This site on a cupin from Caballeronia offers a binder mostly loops. Small polar residues, prolines and scattered charges of both signs sit side by side, so a nanobody has to find nonpolar contact while also satisfying backbone and charged groups.

Target sequence: MVKLFRLSLRLMLSGVLLGSITPNQASAQDAAVAAPKAEQKVLLDNDKVRVVDNRFEPGTELENASRGYRVARALKGGTLIRIYANGKKETIEWKTGEVKYLEPSDPFKLRNVGKTEVVVYVVNLK

Starting nanobody: QVQLVESGGGLVQAGGSLRLSCAASGRTFSNFNMGWFRQAPGKEREFVAVVRAFGGRTDYAHSVKGRFTISRDNAKNTVYLQMNSLKPEDTAVYYCAVGGYRFTPDRVLYWGQGTQVTVSS

Predicted starting complex, target first:
């Protein structure tokens, strides 16, 4: 009988070591507090306007940015939150097809906290 | 870590010119407003100029309008202030700033360390 319980022991040690590193790699995403990124597509950018589609899968986030005057329409409605640098949060509800005129605000991140994709078409006025 | 590093300050005679630069690092700022404030000894920090995101408008303090020109180069993550026809009253520490639409000292997100500009008569 080969008394290499070392095979079982090595598997346990390898599993423990890999498990420790692996949870740290999985926890690295959690530890970095990094939400997955929403997609922004620039449709038009000239000297008068910048037009974008913002596409938010559930749980995704657009990064912090300056917010000036803009007109927006929800192509697919849902619930977003604004997250300001000071940690303040505001809930923004969008009905599909709804149009809003948005005034300037302090910069914020924008996260989809709903269960479905949100798509917002935005005309940023220059 | 975000850093804003000013350069181009110095001593200049009245009527002279200087060009300030502010190189930003740690992230890109093409989607933010960038600008300049200044602070003379014993005074509060005051707005000088701002250039808005995405090729947006520029604004100036009344006291510098027509003499100072702000510009930015998003590829270099850098904002510039061309200062012409300098006056002794322009003597101050000049601070680079990054912020949102309302460009006031209490709403600035990131400050540079400042660069001294001294205008002698």
């Amino acid at each position: 009988m080969v008394k290499l319980f070392r095979l079982s022991l090595r598997l346990m040690l390898s599993g423990v070591l890999l498990g420790s590193i692996t949870p740290n790699q999985a926890s690295a995403q959690d530890a970095a507090v990094a939400a997955p990124k929403a997609e922004q597509k620039v449709l038009l950018d000239n000297d008068k306007v910048r037009v974008v589609d913002n596409r938010f899968e559930p749980g995704t986030e657009l990064e912090n940015a300056s917010r000036g005057y803009r007109v927006a329409r929800a192509l697919k409605g849902g619930t977003l939150i604004r997250i300001y640098a000071n940690g303040k949060k505001e809930t923004i509800e969008w009905k599909t097809g709804e149009v809003k005129y948005l005034e300037p605000s302090d910069p914020f991140k924008l996260r989809n906290v709903g269960k479905t994709e949100v798509v917002v078409y935005v005309v940023n006025l220059k | 870590q975000v850093q804003l590093v000013e350069s181009g300050g110095g001593l200049v005679q009245a009527g002279g010119s200087l060009r300030l630069s502010c190189a930003a690092s740690g992230r890109t700022f093409s989607n933010f407003n960038m600008g300049w404030f200044r602070q003379a000894p014993g005074k509060e920090r005051e707005f000088v100029a701002v250039v808005r995101a995405f090729g947006g408008r520029t604004d100036y303090a009344h006291s510098v309008k027509g003499r100072f020109t702000i510009s930015r180069d998003n590829a270099k993550n850098t904002v510039y202030l061309q200062m012409n026809s300098l006056k002794p009253e322009d003597t101050a520490v000049y601070y680079c700033a990054v912020g949102g639409y309302r460009f006031t000292p209490d709403r600035v997100l990131y400050w540079g360390q400042g660069t001294q500009v001294t205008v002698s008569s």

All structures and outcomes here are computed, with each predicted interface assessed by calculation and nothing measured. Numbering is sequential along each chain, not by an antibody scheme. Target residues are labelled as such, and all others are the binder's.

## Variant 1: L109G

Leu109 in CDR3 rests against target Pro107. With glycine there, the design ranks far worse than the start, the running best. No reliable pose emerges, plausibly because the proline ring loses a nonpolar partner.

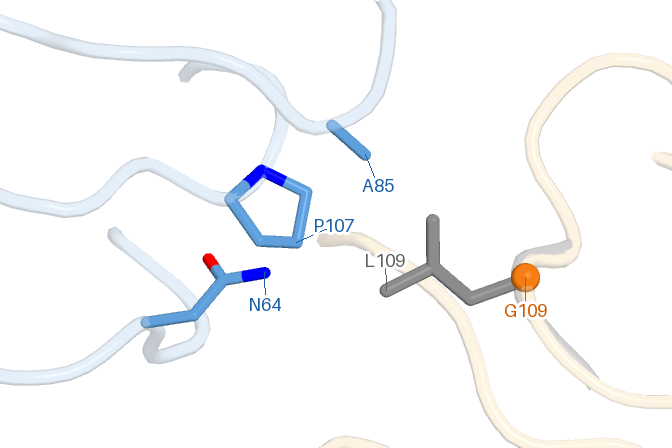
L109G near target Asn64, Ala85 and Pro107, with the old side chain in gray, the new in orange and target residues in blue. The close-ups each come from a single predicted structure, whose polar contacts are dashed; the text follows the consensus of the predictions, so the two can differ.

## Variant 2: F32Y

Phe32 in CDR1 lies against target Asn64, Ala65 and Pro107. Tyrosine is predicted to be deleterious, and the placement becomes uncertain. Its added hydroxyl may lack room or a hydrogen-bond partner.

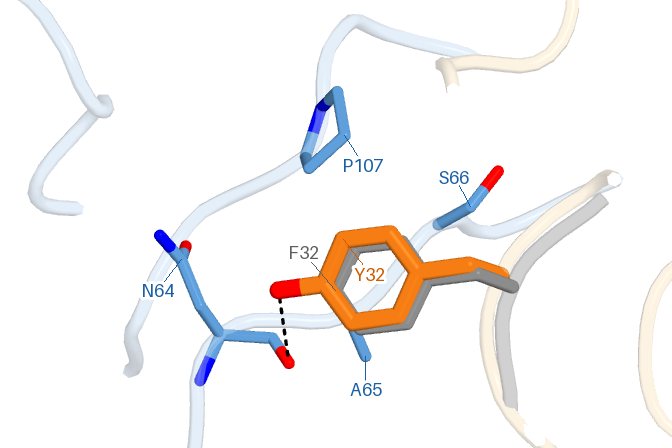
F32Y beside target Asn64, Ala65, Ser66 and Pro107.

## Variant 3: F32N/L109F

Both Phe32 and Leu109 touch target Pro107. Changed together, they leave the design far less likely to bind, by the model, with no dependable pose. Either added polarity at 32 or added bulk at 109 could be responsible.

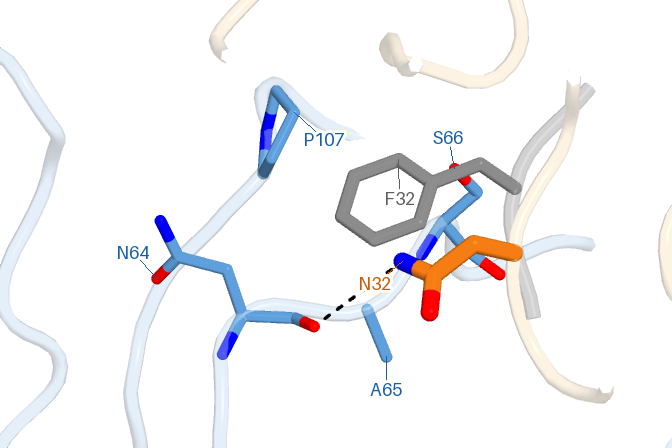
F32N with target Asn64, Ala65, Ser66 and Pro107.

## Variant 4: G100F/R102Y

In CDR3, Gly100 grazes target Ser66 and Pro107, while Arg102 just reaches target Pro104. The modelled interface deteriorates sharply and cannot be placed with confidence. A ring replacing glycine might crowd the loop, but neither change is tested alone.

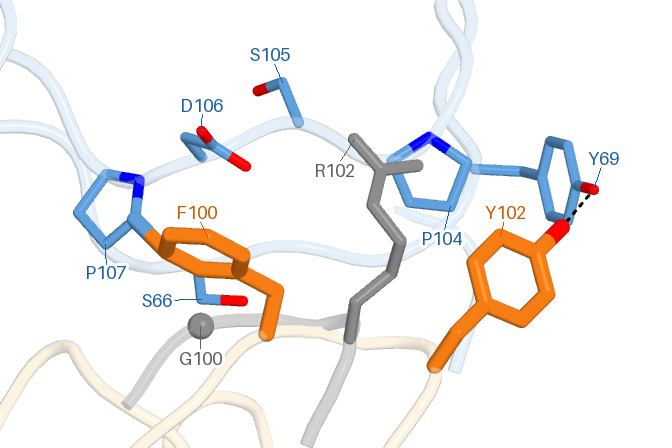
G100F/R102Y near target Ser66, Tyr69 and Pro104 through Pro107.

## Variant 5: G99R

Gly99 in CDR3 makes only glancing contact with target Ser66 and Pro107. Arginine ranks far worse and yields no trustworthy pose. The position may have no space for a long, charged side chain.

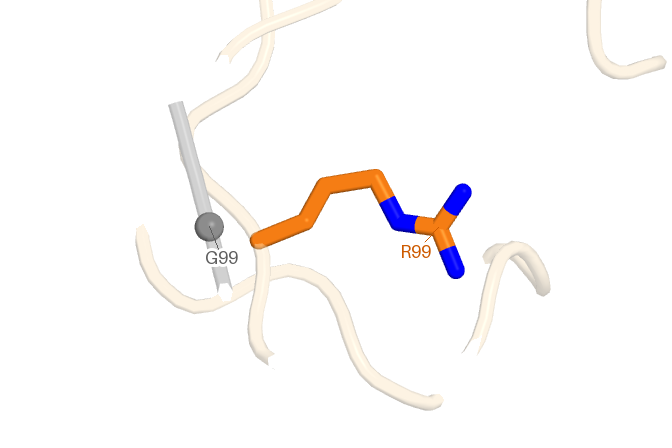
G99R, with no target residue near enough to draw.

## Variant 6: F54E/R102M

Phe54 in CDR2 leans on target Arg50 and hydrogen-bonds through its backbone to target Lys126; Arg102 brushes target Pro104. The pair is predicted to be neutral and is not kept.

Glu54 retains contact with target Arg50 and adds a salt bridge to it, but loses the backbone bond. Met102 lies along target Pro104 and Ser105. Elsewhere, Arg27 pairs with target Glu63, Phe32 shifts from target Asn64 to Glu63, Tyr101 gains target Arg67, and Asn31 leaves target Ala65. Gains and losses apparently cancel.

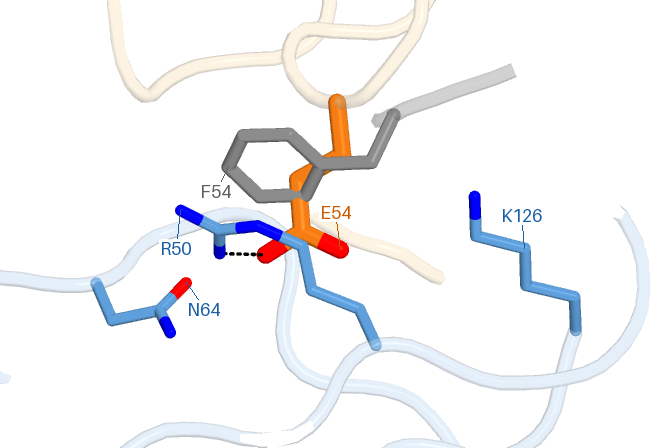
F54E with target Arg50, Asn64 and Lys126.

## Variant 7: N31D/Y101W

Asn31 in CDR1 touches target Ala65 and hydrogen-bonds to the backbones of target Asn64 and Ser66. Tyr101 in CDR3 covers target Gly68, Tyr69 and Pro104. The variant ranks worse, with its pose unresolved. Aspartate cannot donate the amide's hydrogen bond and tryptophan needs more room, so either may contribute.

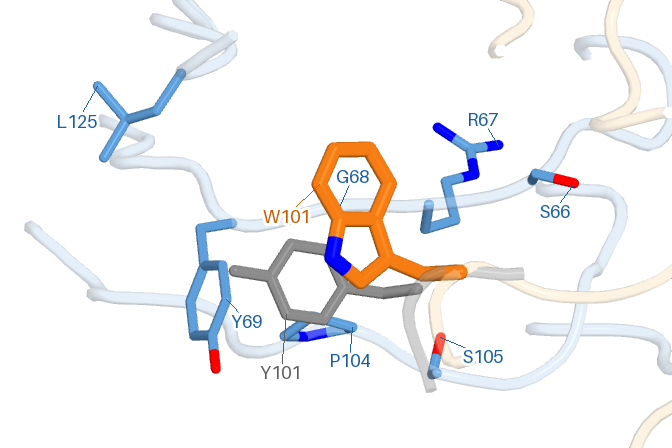
Y101W among target Ser66 through Tyr69, Pro104 and Ser105.

## Variant 8: Y101L

Tyr101, set against target Gly68, Tyr69 and Pro104, changes alone. Leucine is predicted to bind much more weakly, and no convincing pose is found. Hydrophobicity seems insufficient: a branched chain probably cannot cover glycine and proline as a flat ring does.

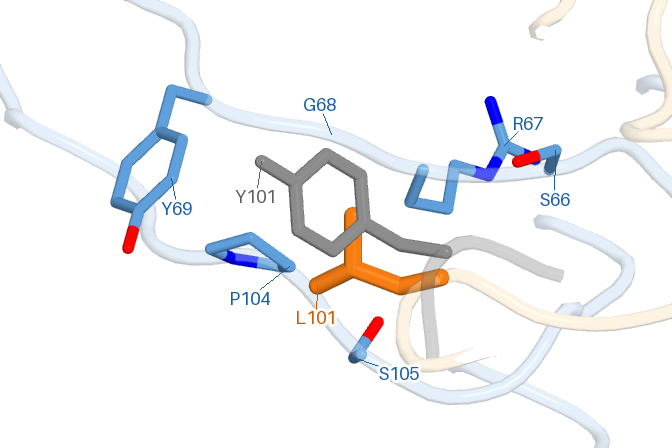
Y101L near target Gly68, Tyr69 and Pro104.

## Variant 9: F54Y/Y101L

Phe54 contacts target Arg50 and Lys126, and Tyr101 the patch around target Gly68. This combination ranks far worse, without a settled pose. Y101L alone does as much, so little can be inferred about Tyr54.

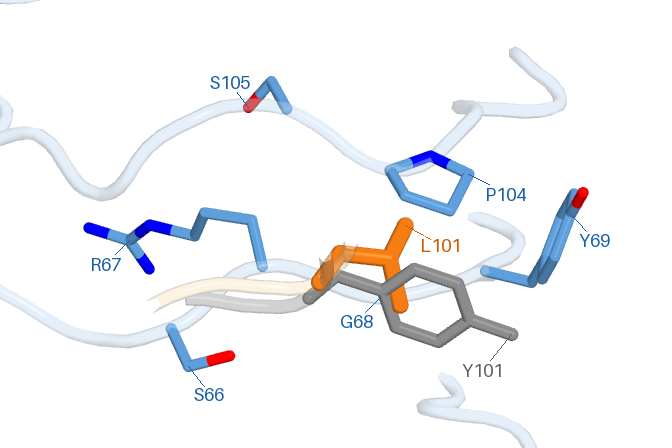
Y101L facing target Ser66 through Tyr69 and Pro104.

## Variant 10: F32L/F54Y

Phe32 sits on target Asn64, Ala65 and Pro107, and Phe54 meets target Arg50 and Lys126. The modelled interface improves, and this variant becomes the running best.

Leu32 keeps target Ala65 and Pro107 but releases target Asn64, whose backbone now accepts a hydrogen bond from Arg27. Tyr54 preserves both of phenylalanine's contacts. The smaller leucine may let CDR1 settle more closely, although the credit cannot be divided between the changes.

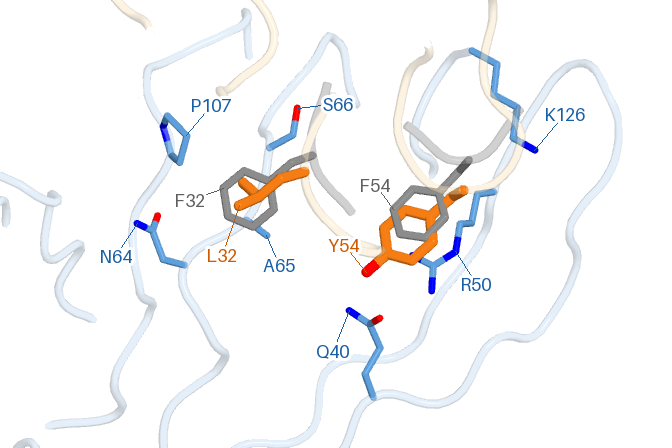
F32L/F54Y with target Arg50, Asn64, Ala65, Pro107 and Lys126.

## Variant 11: Y101R

On the new running best, arginine replaces the Tyr101 ring that covers target Gly68, Tyr69 and Pro104. The change is predicted to be strongly deleterious, leaving the binding geometry in doubt. A flexible cation is probably a poor match for this uncharged patch.

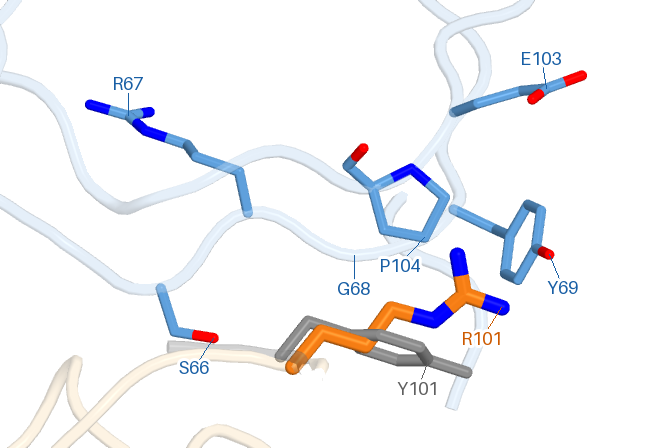
Y101R near target Gly68, Tyr69, Glu103 and Pro104.

## Variant 12: N33A

Asn33 in CDR1 hydrogen-bonds to target Ser66. With alanine, the design is predicted to bind more tightly and becomes the running best.

Ala33 only skims target Ser66, while Arg102 now settles onto target Pro104. The lost hydrogen bond may have been worth less than the cost of burying an amide, or the smaller side chain may let CDR3 approach more closely.

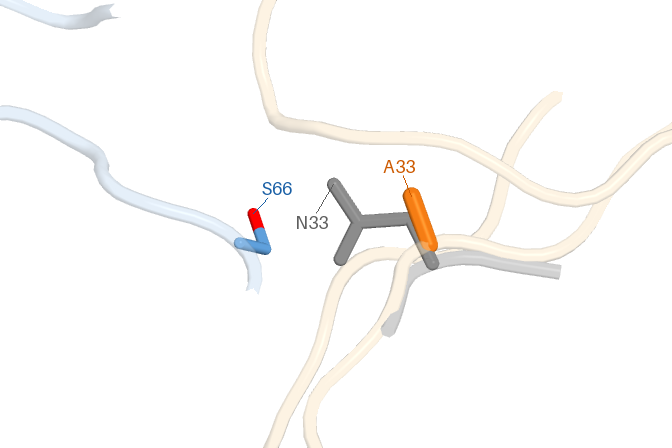
N33A beside target Ser66.

## Variant 13: N31D

In the running best, Asn31 hydrogen-bonds to target Glu63, touches target Ala65 and pairs backbone to backbone with target Ser66. Aspartate ranks far worse.

The latter two contacts survive, but the bond to target Glu63 disappears. The shape scarcely changes, so the likely cause is replacing a hydrogen-bond donor with a negative charge beside another carboxylate.

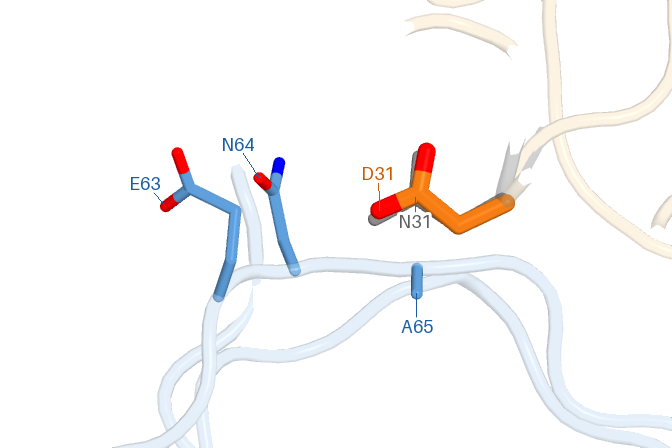
N31D with target Glu63, Asn64 and Ala65.

## Variant 14: T28I

Thr28 in CDR1 lightly contacts target Glu63. Isoleucine makes the design less likely to bind, by the model. It holds no consistent contact with the target, and so small a contact loss does not clearly explain the result.

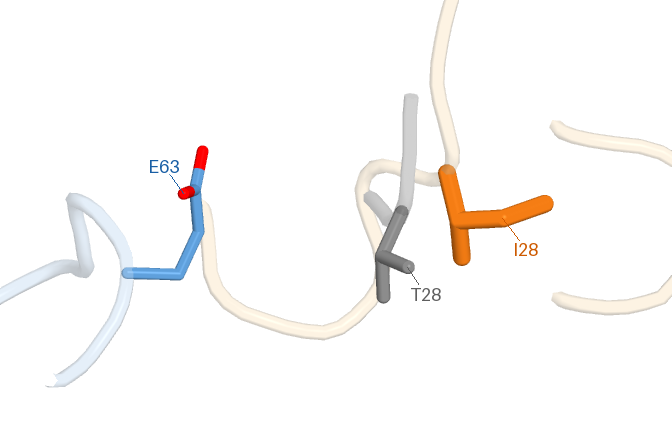
T28I near target Glu63.

## Variant 15: Y101D/R107N

Tyr101 covers its usual patch and, in the running best, bonds through its backbone to target Ser66. Arg107 in CDR3 forms a salt bridge with target Asp106. The modelled interface deteriorates severely, and no credible pose remains. A ring and a complementary charge go together, so their shares are unknown.

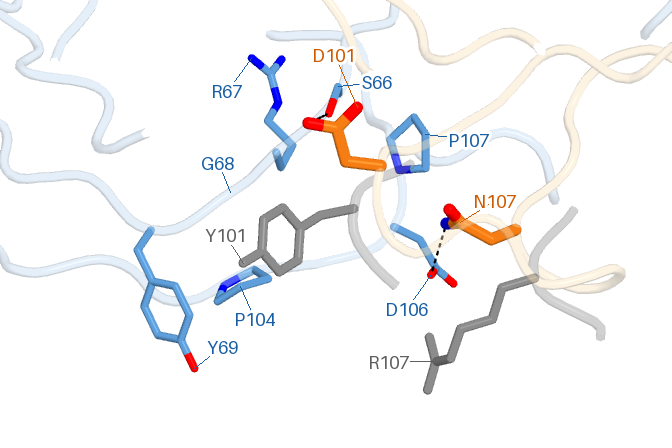
Y101D/R107N near target Gly68, Tyr69, Pro104 and Asp106.

## Variant 16: R27N/Y101M

Arg27 in CDR1 bonds to the backbone of target Asn64, and Tyr101 contacts target Ser66, Gly68, Tyr69 and Pro104. Much weaker binding is predicted, with no firm placement. Losing the ring could account for this, though the shorter Asn27 may also fall short of its partner.

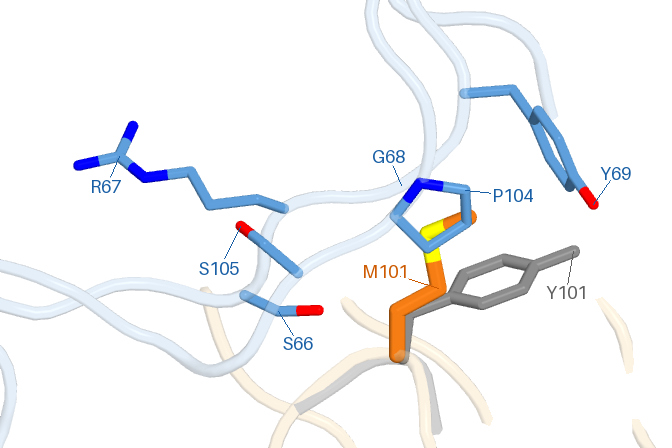
Y101M among target Ser66 through Tyr69 and Pro104.

## Variant 17: G99A

Gly99, at the edge of target Ser66 and Pro107, gains just a methyl group. The variant ranks far worse and has no well-defined pose. Since arginine is also deleterious here, CDR3 may need glycine's backbone freedom or its lack of bulk; the slight target contacts alone do not explain it.

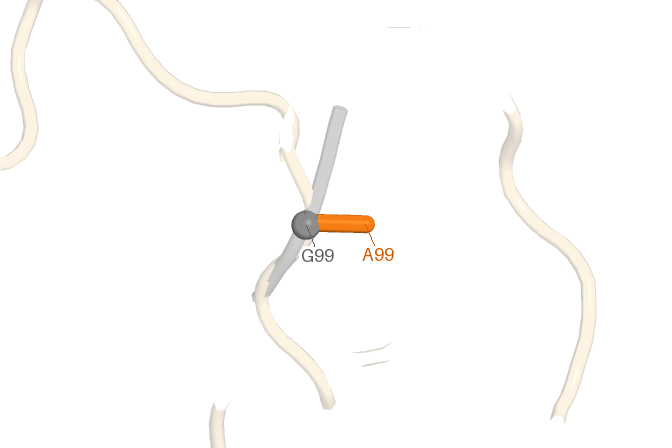
G99A, with no target residue within drawing range.

## The final design

The overall best is variant 12, carrying F32L/N33A/F54Y. It ranks far better than the start, although its predicted interface is only moderately confident.

Final sequence: QVQLVESGGGLVQAGGSLRLSCAASGRTFSNLAMGWFRQAPGKEREFVAVVRAYGGRTDYAHSVKGRFTISRDNAKNTVYLQMNSLKPEDTAVYYCAVGGYRFTPDRVLYWGQGTQVTVSS

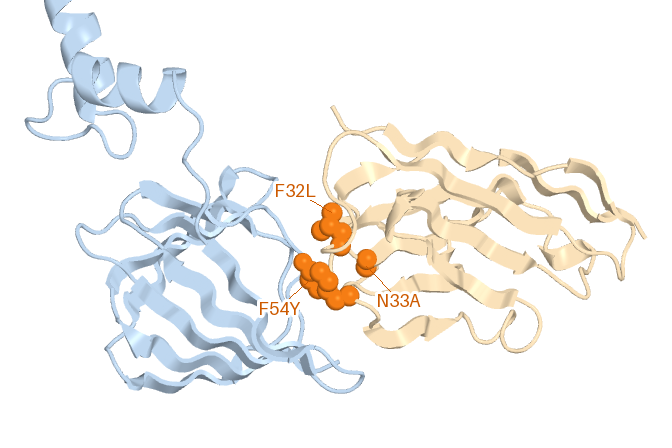
The final complex, with the target in pale blue, the binder in pale orange and side chains that differ from the start as orange spheres.

## What this target wants

The predictions favor nonpolar cover for the target's prolines. Tyr101 lies across target Gly68, Tyr69 and Pro104, and every variant replacing it ranks lower. Leu109 and Leu32 share target Pro107. Arg102 rests on target Pro104 and hydrogen-bonds to its backbone.

Around these, the model favors hydrogen-bond donors and positive charge: Asn31 at target Glu63, Arg27 at the backbone of target Asn64, and Arg107 at target Asp106, though neither arginine is tested alone. Tyr54 meets target Arg50 and joins Arg57 at target Lys126. Position 54 appears comparatively tolerant.

Small residues are favored at 33 and 99, alanine and glycine respectively. The computed results argue against aspartate at 31, tyrosine at 32, isoleucine at 28, adding a side chain at 99, removing the one at 109, or giving up the tyrosine at 101.